The target was a PIN domain-containing protein from the Microgenomates group.

Target sequence: MDRVVLDTDTLIDYSKGYAPWIDTAMQTGSIRPVLPTIVIAEFFASKTLDDPYEIEVADRTFALFDRQDLTEPIAKTLGGLLRHKTYPVGAGTADLIIAATALSLQAPLATRNTAHFRSIPGLAFFPKVLP

Starting binder: MKVNLSREEVRKLVRRFYSEKFGPIPEELEEIYTNILKDALKEGNPDALPEIIAKHGYSPSYLYAAATMYHKIIKEMEKQ

A model of the two together, with the target as the first chain:
């Protein structure tokens, strides 16, 4: 069972019913989704989460996945990206934390926007994107 | 609160509330959420949603939107 890091758009798609492939892949034992806690922060930034009931249901959704905090090893990986400027121009802080999480865990990133992340050395994608 | 609506009444509510929150609903998802919500509204218990979804053989990914729409539908019915 291979770990796969989810980005914010992937979690949003999952919440809309657009990504049932995640559940299929978990049930067949092919992947173990990992949710960086910065992704939770971005999901909670949504204005549609003002209702306490919707917050409760969001929490149930997060509980389906292994959550990954910004640990010291991941922070060091992020520091390396920042020091060497090995990231796309205009990349936001959350994107860099998500990428650093995937790199530090040696796990691919599930994202709709592989082109956005492709310049980051060593970052793999799920499903695998051929060069 | 138990709500016994026709399938077409539920479909219209699904189309409306999904679109208001998430944008246009694909036809396949409209059918899936209509099935889920018809059963959930008839039972009148949102805690039954995971079991109802599983009973249909549907993905757990449908829980968040189904629960959100259930909540909005119940609030709409309470205004009446």
């Amino acid at each position: 069972m291979d770990r796969v890091v989810l980005d914010t758009d992937t979690l949003i798609d999952y919440s809309k019913g657009y990504a049932p492939w995640i559940d299929t892949a978990m049930q067949t034992g092919s992947i173990r989704p990992v949710l960086p806690t910065i992704v939770i922060a971005e999901f909670f930034a949504s204005k549609t989460l003002d209702d306490p009931y919707e917050i409760e249901v969001a929490d149930r959704t997060f509980a389906l996945f292994d959550r990954q905090d910004l640990t010291e090893p991941i922070a060091k990986t992020l520091g390396g990206l920042l020091r060497h400027k090995t990231y796309p121009v205009g990349a936001g802080t959350a994107d860099l934390i998500i990428a650093a999480t995937a790199l530090s865990l040696q796990a691919p990133l599930a994202t709709r926007n592989t082109a956005h992340f492709r310049s980051i050395p060593g970052l793999a994608f799920f499903p695998k994107v051929l060069p | 609160m138990k709500v016994n609506l026709s399938r077409e009444e539920v479909r219209k509510l699904v189309r409306r509330f999904y679109s208001e929150k998430f944008g246009p609903i694909p036809e396949e998802l409209e059918e899936i959420y209509t099935n889920i919500l018809k059963d959930a509204l008839k039972e009148g218990n949102p805690d039954a949603l995971p079991e109802i979804i599983a009973k249909h053989g549907y993905s757990p990914s449908y829980l968040y939107a189904a629960a959100t729409m259930y909540h909005k539908i119940i609030k709409e019915m309470e205004k009446q």

Nothing here was measured: the structures are models, and every effect on binding is a computed judgment of the modelled interface.

Round 1 tried p.Leu29Phe + p.Tyr64Trp on the starting binder, which served as the reference. Leu29, in the binder's second helix, lay against target Gly17 and Tyr18, while Tyr64, in its fourth, nestled among target Ser15, Phe43, Val57 and Ala58. The pair ranked far worse. The binder could no longer be placed reliably, so there were no new contacts to interpret. Both side chains grew, which makes crowding plausible, but neither could be blamed individually.

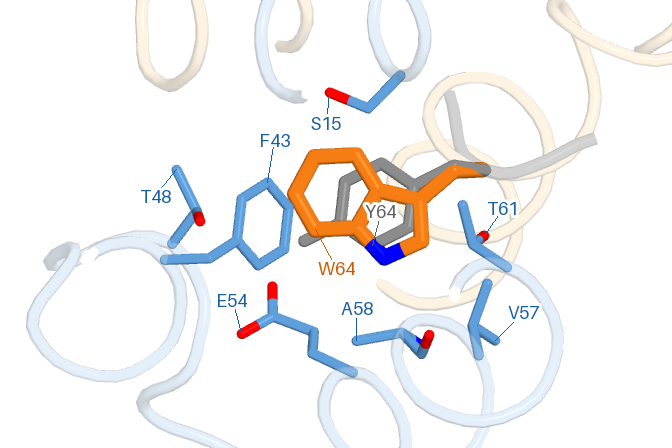
Binder p.Tyr64Trp near target Ser15, Phe43, Val57 and Ala58, with the old side chain in gray, the new one in orange and target residues in blue. Each close-up shows one of several predicted models, with close polar atoms joined by dashes; the text counts only contacts that most of the models share.

Round 2 made the single mutation p.Leu63Tyr in the fourth helix, where the leucine only grazed target Val57. This was predicted to be beneficial and became the reference. Tyr63 rested against both Val57 and Arg60 of the target. An aromatic ring can cover a valine and lie along an arginine side chain, so it probably filled space that leucine had left unused.

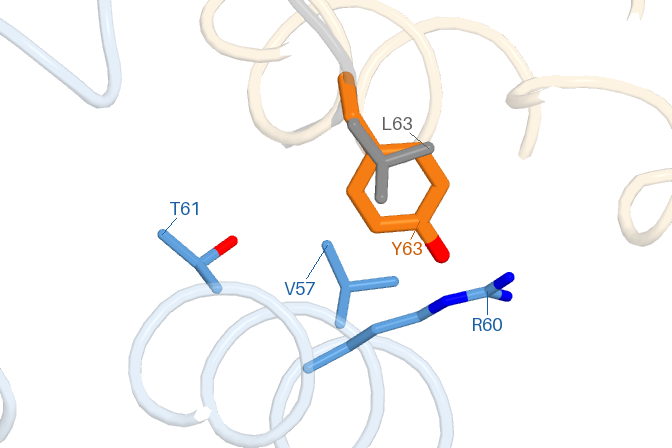
Binder p.Leu63Tyr with target Val57, Arg60 and Thr61.

In round 3, p.Tyr64Phe removed the hydroxyl from the ring lodged among target Ser15, Phe43, Val57 and Ala58. The mutation was predicted to be neutral and was not kept. Phenylalanine retained the same neighbours, suggesting that the ring mattered and the hydroxyl added little. Elsewhere, binder Asp47 regained a salt bridge to target Arg60 that the starting design had also shown.

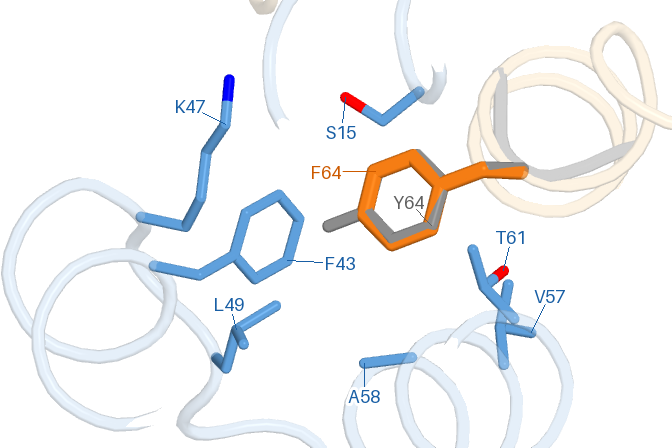
Binder p.Tyr64Phe with target residues including Ser15, Phe43, Val57 and Ala58.

Round 4 combined p.Pro26Lys + p.Ala67Gln. The binder's loop proline touched target Tyr18, and its fourth-helix alanine touched target Val57. This variant ranked worse. Lys26 still met Tyr18, and Gln67 added hydrogen bonds to target Tyr53, but other contacts vanished: binder Pro46 with Tyr53, binder His71 with target Asp51, and the backbone hydrogen bond from binder Ala65 to target Ser15. The longer glutamine may have displaced the helix, or losing proline may have loosened the loop.

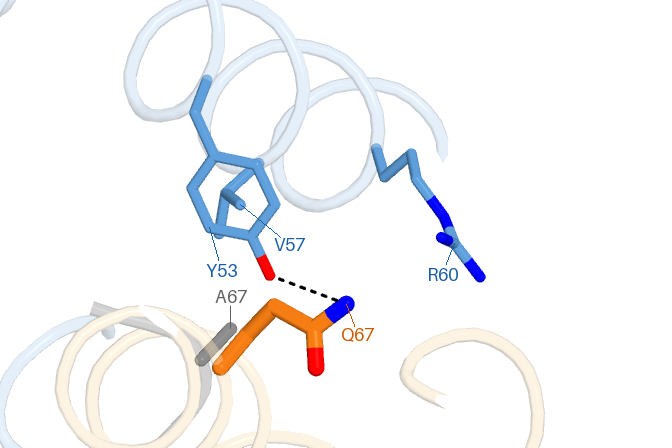
Binder p.Ala67Gln with target Tyr53, Val57 and Arg60.

Next came p.Ala48Leu + p.Pro60Gly in round 5. Ala48, in the binder's third helix, had no consistent partner, and Pro60, at the start of the fourth, leaned on target Asp23. Affinity was expected to stay about the same, so the reference stood. Leu48 also found no partner, while Gly60 hydrogen-bonded to Asp23 through its backbone. Unlike proline, glycine has an amide hydrogen to donate, which may have offset the loss of the ring.

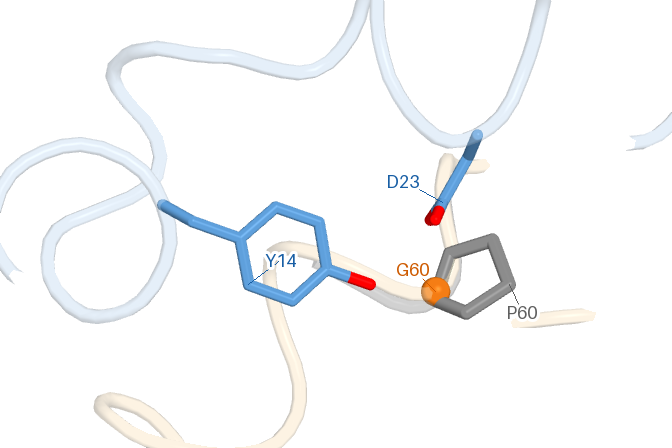
Binder p.Pro60Gly with target Tyr14 and Asp23.

Round 6 tested p.Lys21Trp + p.Ala65Tyr. Lys21, in the binder's first helix, made only glancing contact with target Thr48 and Glu54, while Ala65 shared a backbone hydrogen bond with target Ser15. The combination was predicted to be strongly deleterious, and no trustworthy binding arrangement emerged. With the backbones so close at position 65, a tyrosine may not have fitted, though tryptophan also removed a positive charge near Glu54.

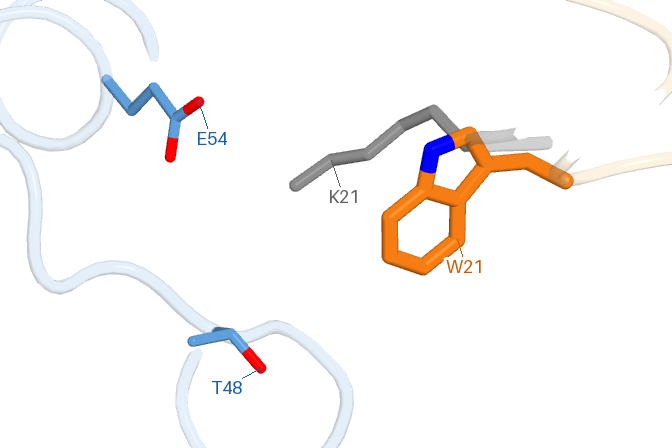
Binder p.Lys21Trp with target Thr48 and Glu54.

For round 7, the mutations were p.Lys21Arg + p.Asp39Glu, changing the lysine that brushed target Thr48 and Glu54 and a second-helix aspartate with no regular target contact. The design ranked level with the reference and was set aside. Arg21 lay against Thr48, hydrogen-bonded to it and formed a salt bridge with Glu54, while Glu39 remained unengaged. Binder Ala67 and Thr68 gained contacts as Pro46 and His71 lost some, so the changes may have cancelled out.

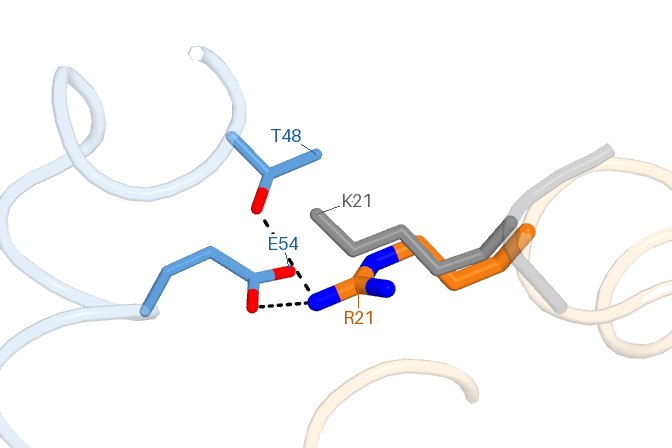
Binder p.Lys21Arg with target Thr48 and Glu54.

Round 8 introduced p.Tyr64Ser alone, replacing the ring that contacted target Ser15, Phe43, Val57 and Ala58. It was expected to reduce affinity sharply. Serine reached only Ser15, and new polar contacts elsewhere, including a hydrogen bond from binder Thr68 to target Glu54, did not compensate. Together with the phenylalanine result, this pointed to filling that largely hydrophobic pocket as the main job of position 64.

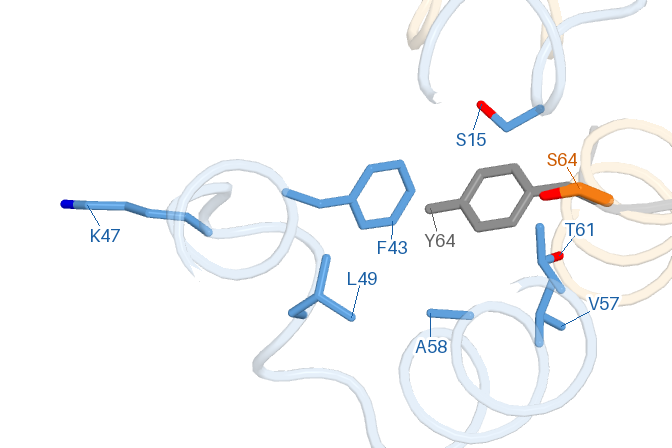
Binder p.Tyr64Ser with target residues including Ser15, Phe43, Val57 and Ala58.

Round 9 paired p.Tyr18Phe + p.Tyr64Ser. The binder's own Tyr18, in its first helix, hydrogen-bonded to the backbone of target Lys16, and Tyr64 occupied the pocket by target Phe43. The result ranked far below the reference. Binder Phe18 lost the hydrogen bond and settled against target Tyr18, while Ser64 again touched only Ser15. Since the serine alone had been enough for a large drop, little could be learned about position 18.

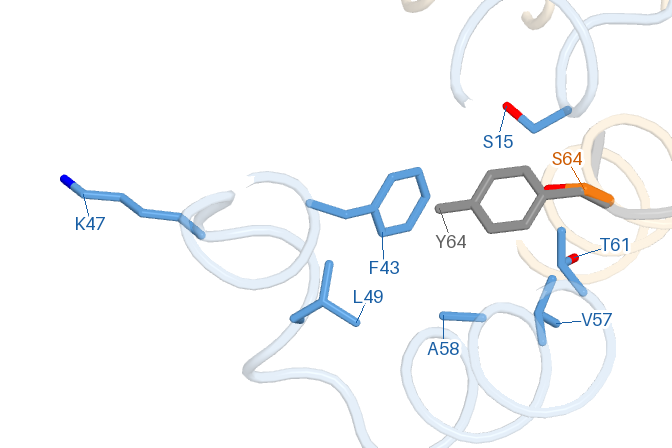
Binder p.Tyr64Ser with nearby target residues including Ser15, Phe43, Val57 and Ala58.

In round 10, p.Ala65Gly + p.Lys72Phe altered the alanine whose backbone bonded to target Ser15 and a fourth-helix lysine in loose contact with target Glu54. The pair was predicted to be deleterious. Gly65 only skimmed Ser15, Phe72 lay against Glu54, and binder Pro46 lost touch with target Tyr53. Glycine tends to destabilize helices, and phenylalanine cannot complement a carboxylate's charge, so either could have contributed.

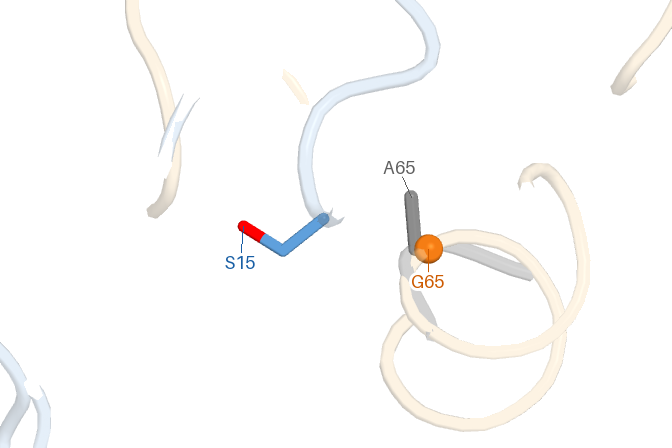
Binder p.Ala65Gly with target Ser15.

Round 11 brought p.Lys21Val + p.Ser61Trp. Lys21 lightly touched target Thr48 and Glu54, whereas Ser61, early in the fourth helix, sat against target Tyr14 and hydrogen-bonded through its backbone to target Asp23. A large loss of affinity was expected, and the complex could not be modelled with any certainty. Tryptophan may have been too big for such a close approach, although valine's loss of reach and charge could also have mattered.

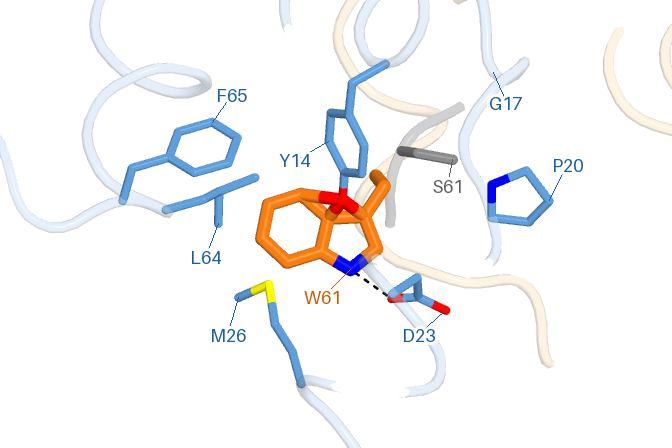
Binder p.Ser61Trp with target residues including Tyr14, Gly17, Pro20 and Asp23.

The mutations in round 12 were p.Ser61Ala + p.Thr68Ile. Ser61 contacted target Tyr14 and Asp23, and Thr68, further along the same helix, just reached target Val57. This design ranked better and took over as the reference. Ala61 kept its predecessor's contacts and added a backbone hydrogen bond to Tyr14, while Ile68 lay against target Glu54 and Val57. The salt bridge from binder Asp47 to target Arg60 also reappeared. Alanine's helix preference and isoleucine's greater nonpolar surface were both plausible reasons, but their shares were unknown.

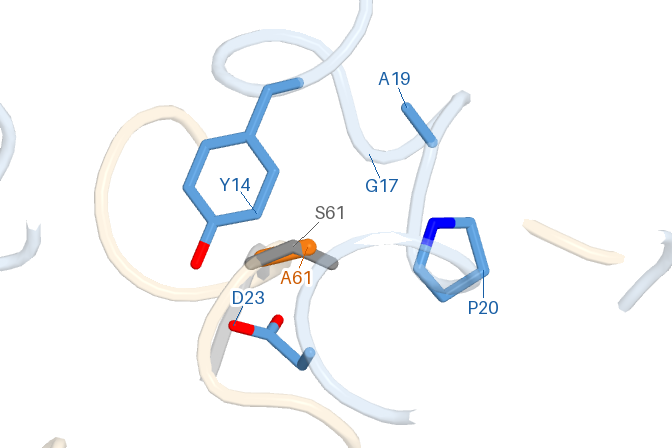
Binder p.Ser61Ala with target residues including Tyr14 and Asp23.

Round 13 applied p.Ala61Glu + p.Tyr63His. Ala61 was backbone-bonded to target Tyr14 and Asp23, and Tyr63 covered target Val57 and Arg60. The changes were expected to reduce affinity. Glu61 reached target Gly17 and Pro20 and hydrogen-bonded to the backbone of target Ala19, but lost the bond to Asp23. His63 only brushed its partners, and the backbone bond between binder Ala65 and target Ser15 disappeared. An acid near Asp23 and a smaller, more polar ring over Val57 were both likely liabilities.

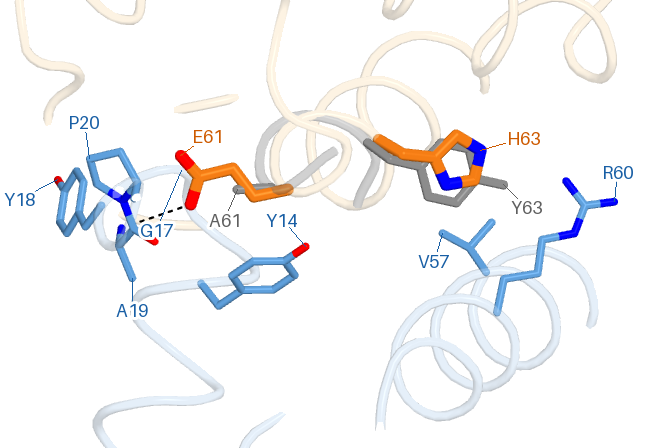
Binder p.Ala61Glu + p.Tyr63His with target residues including Tyr14, Ala19, Pro20, Val57 and Arg60.

Round 14 turned to p.Phe22Tyr + p.Leu29Ala. Phe22, in the binder's first helix, rested on target Lys16, and Leu29 on target Gly17 and Tyr18. The variant ranked worse. Tyr22 preserved the Lys16 contact, but Ala29 no longer held either partner, and a new hydrogen bond between binder Tyr18 and target Tyr18 did not rescue the design. Lost leucine packing seemed the simpler explanation, though it was not tested separately.

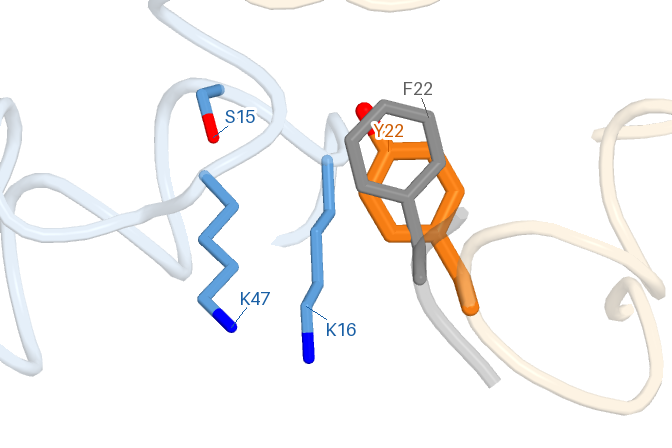
Binder p.Phe22Tyr with target Ser15, Lys16 and Lys47.

Round 15 joined p.Lys21Arg + p.His71Gln. In this reference, Lys21 hydrogen-bonded to the backbone of target Thr48 and paired with target Glu54. His71, late in the fourth helix, hydrogen-bonded to target Asp51 and lay against it and Tyr53. The pair was expected to enhance affinity and became the new reference.

Arg21 both bonded to and rested on Thr48 while keeping the salt bridge, and Gln71 retained the Asp51 hydrogen bond and the Tyr53 contact. Binder Ala67 gained a backbone hydrogen bond to Tyr53, although binder Asp47 came close to the similarly charged target Glu56. Arginine had been part of a neutral pair in round 7, which hinted at a role for glutamine, but the different background left the credit unresolved.

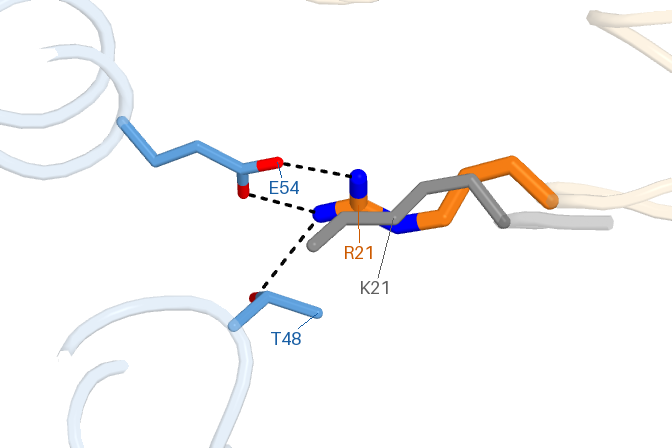
Binder p.Lys21Arg beside target Thr48 and Glu54.

In round 16, p.Tyr64Trp + p.Ala67Gly changed the pocket tyrosine by target Phe43 and the alanine that touched target Val57 and bonded to Tyr53. These were predicted to be highly deleterious. Trp64 kept the pocket contacts and extended to target Thr61, but Gly67 lost Val57, binder Pro46 left Tyr53, and binder Gln71 lost its bond to Asp51. An oversized ring may have shifted the helix, consistent with round 1, or glycine may have weakened it.

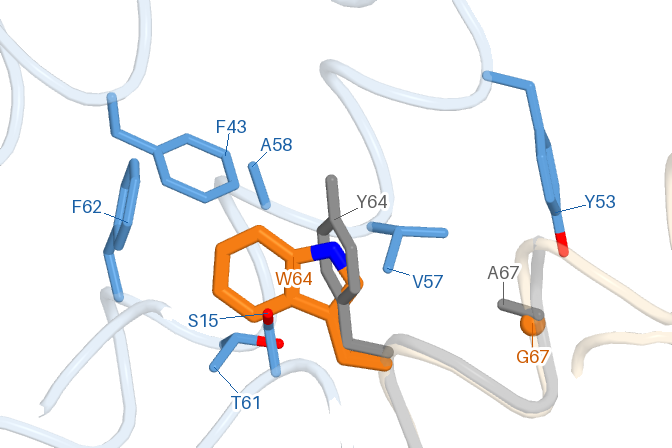
Binder p.Tyr64Trp + p.Ala67Gly with target residues including Phe43, Tyr53, Val57 and Thr61.

Round 17 examined p.Ser19Thr, at a first-helix position with no persistent target contact. It was predicted to be neutral and was not adopted. Threonine did not engage the target either, so its extra methyl group probably had nothing to act on.

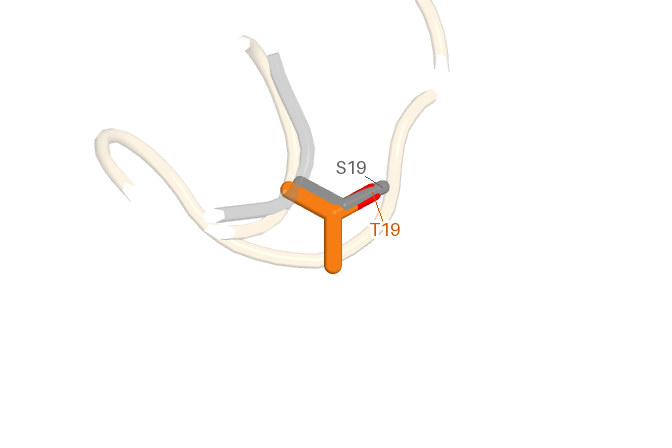
Binder p.Ser19Thr, with no target residue near enough to be drawn.

Round 18 tried p.Tyr64Leu + p.Ile68Asn, replacing the ring among target Ser15, Phe43, Val57 and Ala58 and the isoleucine beside target Glu54. The design ranked much worse. Leu64 no longer reached Ala58, and Asn68 exchanged packing for a hydrogen bond to Glu54. Leucine may have underfilled the pocket, while asparagine offered less nonpolar surface and is a poor helix former.

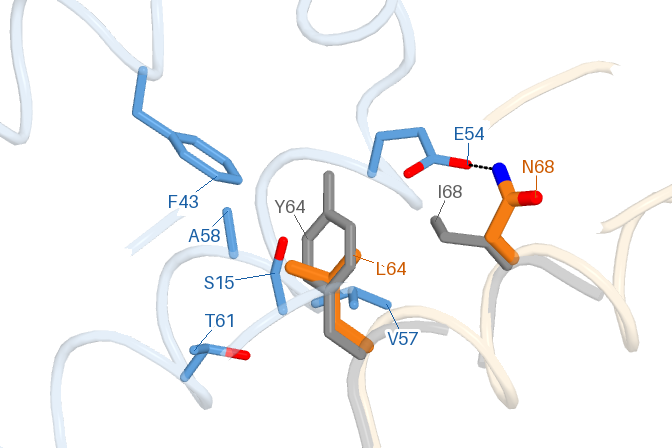
Binder p.Tyr64Leu + p.Ile68Asn with target residues including Phe43, Glu54, Val57 and Ala58.

The best design overall was therefore the reference from round 15, carrying p.Lys21Arg + p.Ser61Ala + p.Leu63Tyr + p.Thr68Ile + p.His71Gln. It ranked far better than the starting binder, and its interface was predicted with confidence.

Final binder: MKVNLSREEVRKLVRRFYSERFGPIPEELEEIYTNILKDALKEGNPDALPEIIAKHGYSPAYYYAAAIMYQKIIKEMEKQ

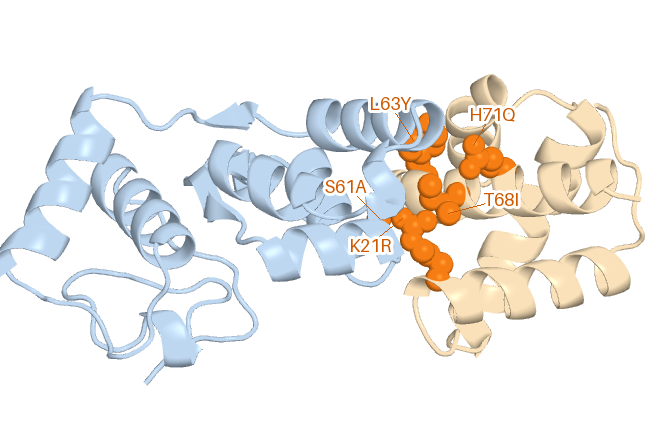
The whole final complex, with the target in pale blue, the binder in pale orange and the side chains that differ from the start as orange spheres.

Taken together, the predictions favored an interface carried by the binder's fourth helix. The clearest requirements were tyrosine or phenylalanine at binder position 64, filling the pocket of target Ser15, Phe43, Val57 and Ala58, and tyrosine at 63, covering target Val57 and Arg60. Both rested on single mutations.

With less certainty, because the evidence came from pairs, the predictions favored alanine at binder positions 61, 65 and 67, where the backbone approached target Tyr14, Asp23, Ser15 and Tyr53. They also favored isoleucine at 68 against target Glu54, glutamine at 71 bonding to target Asp51, a long positive side chain at 21 for target Thr48 and Glu54, and leucine at 29 against target Gly17 and Tyr18.

The predictions argued most directly against a small polar residue at binder position 64. Designs also fared poorly with tryptophan or leucine there, with long or bulky side chains at 61, 65 or 67, or with glycine at 65 or 67. Extra hydrogen bonds did not rescue designs that had given up close packing.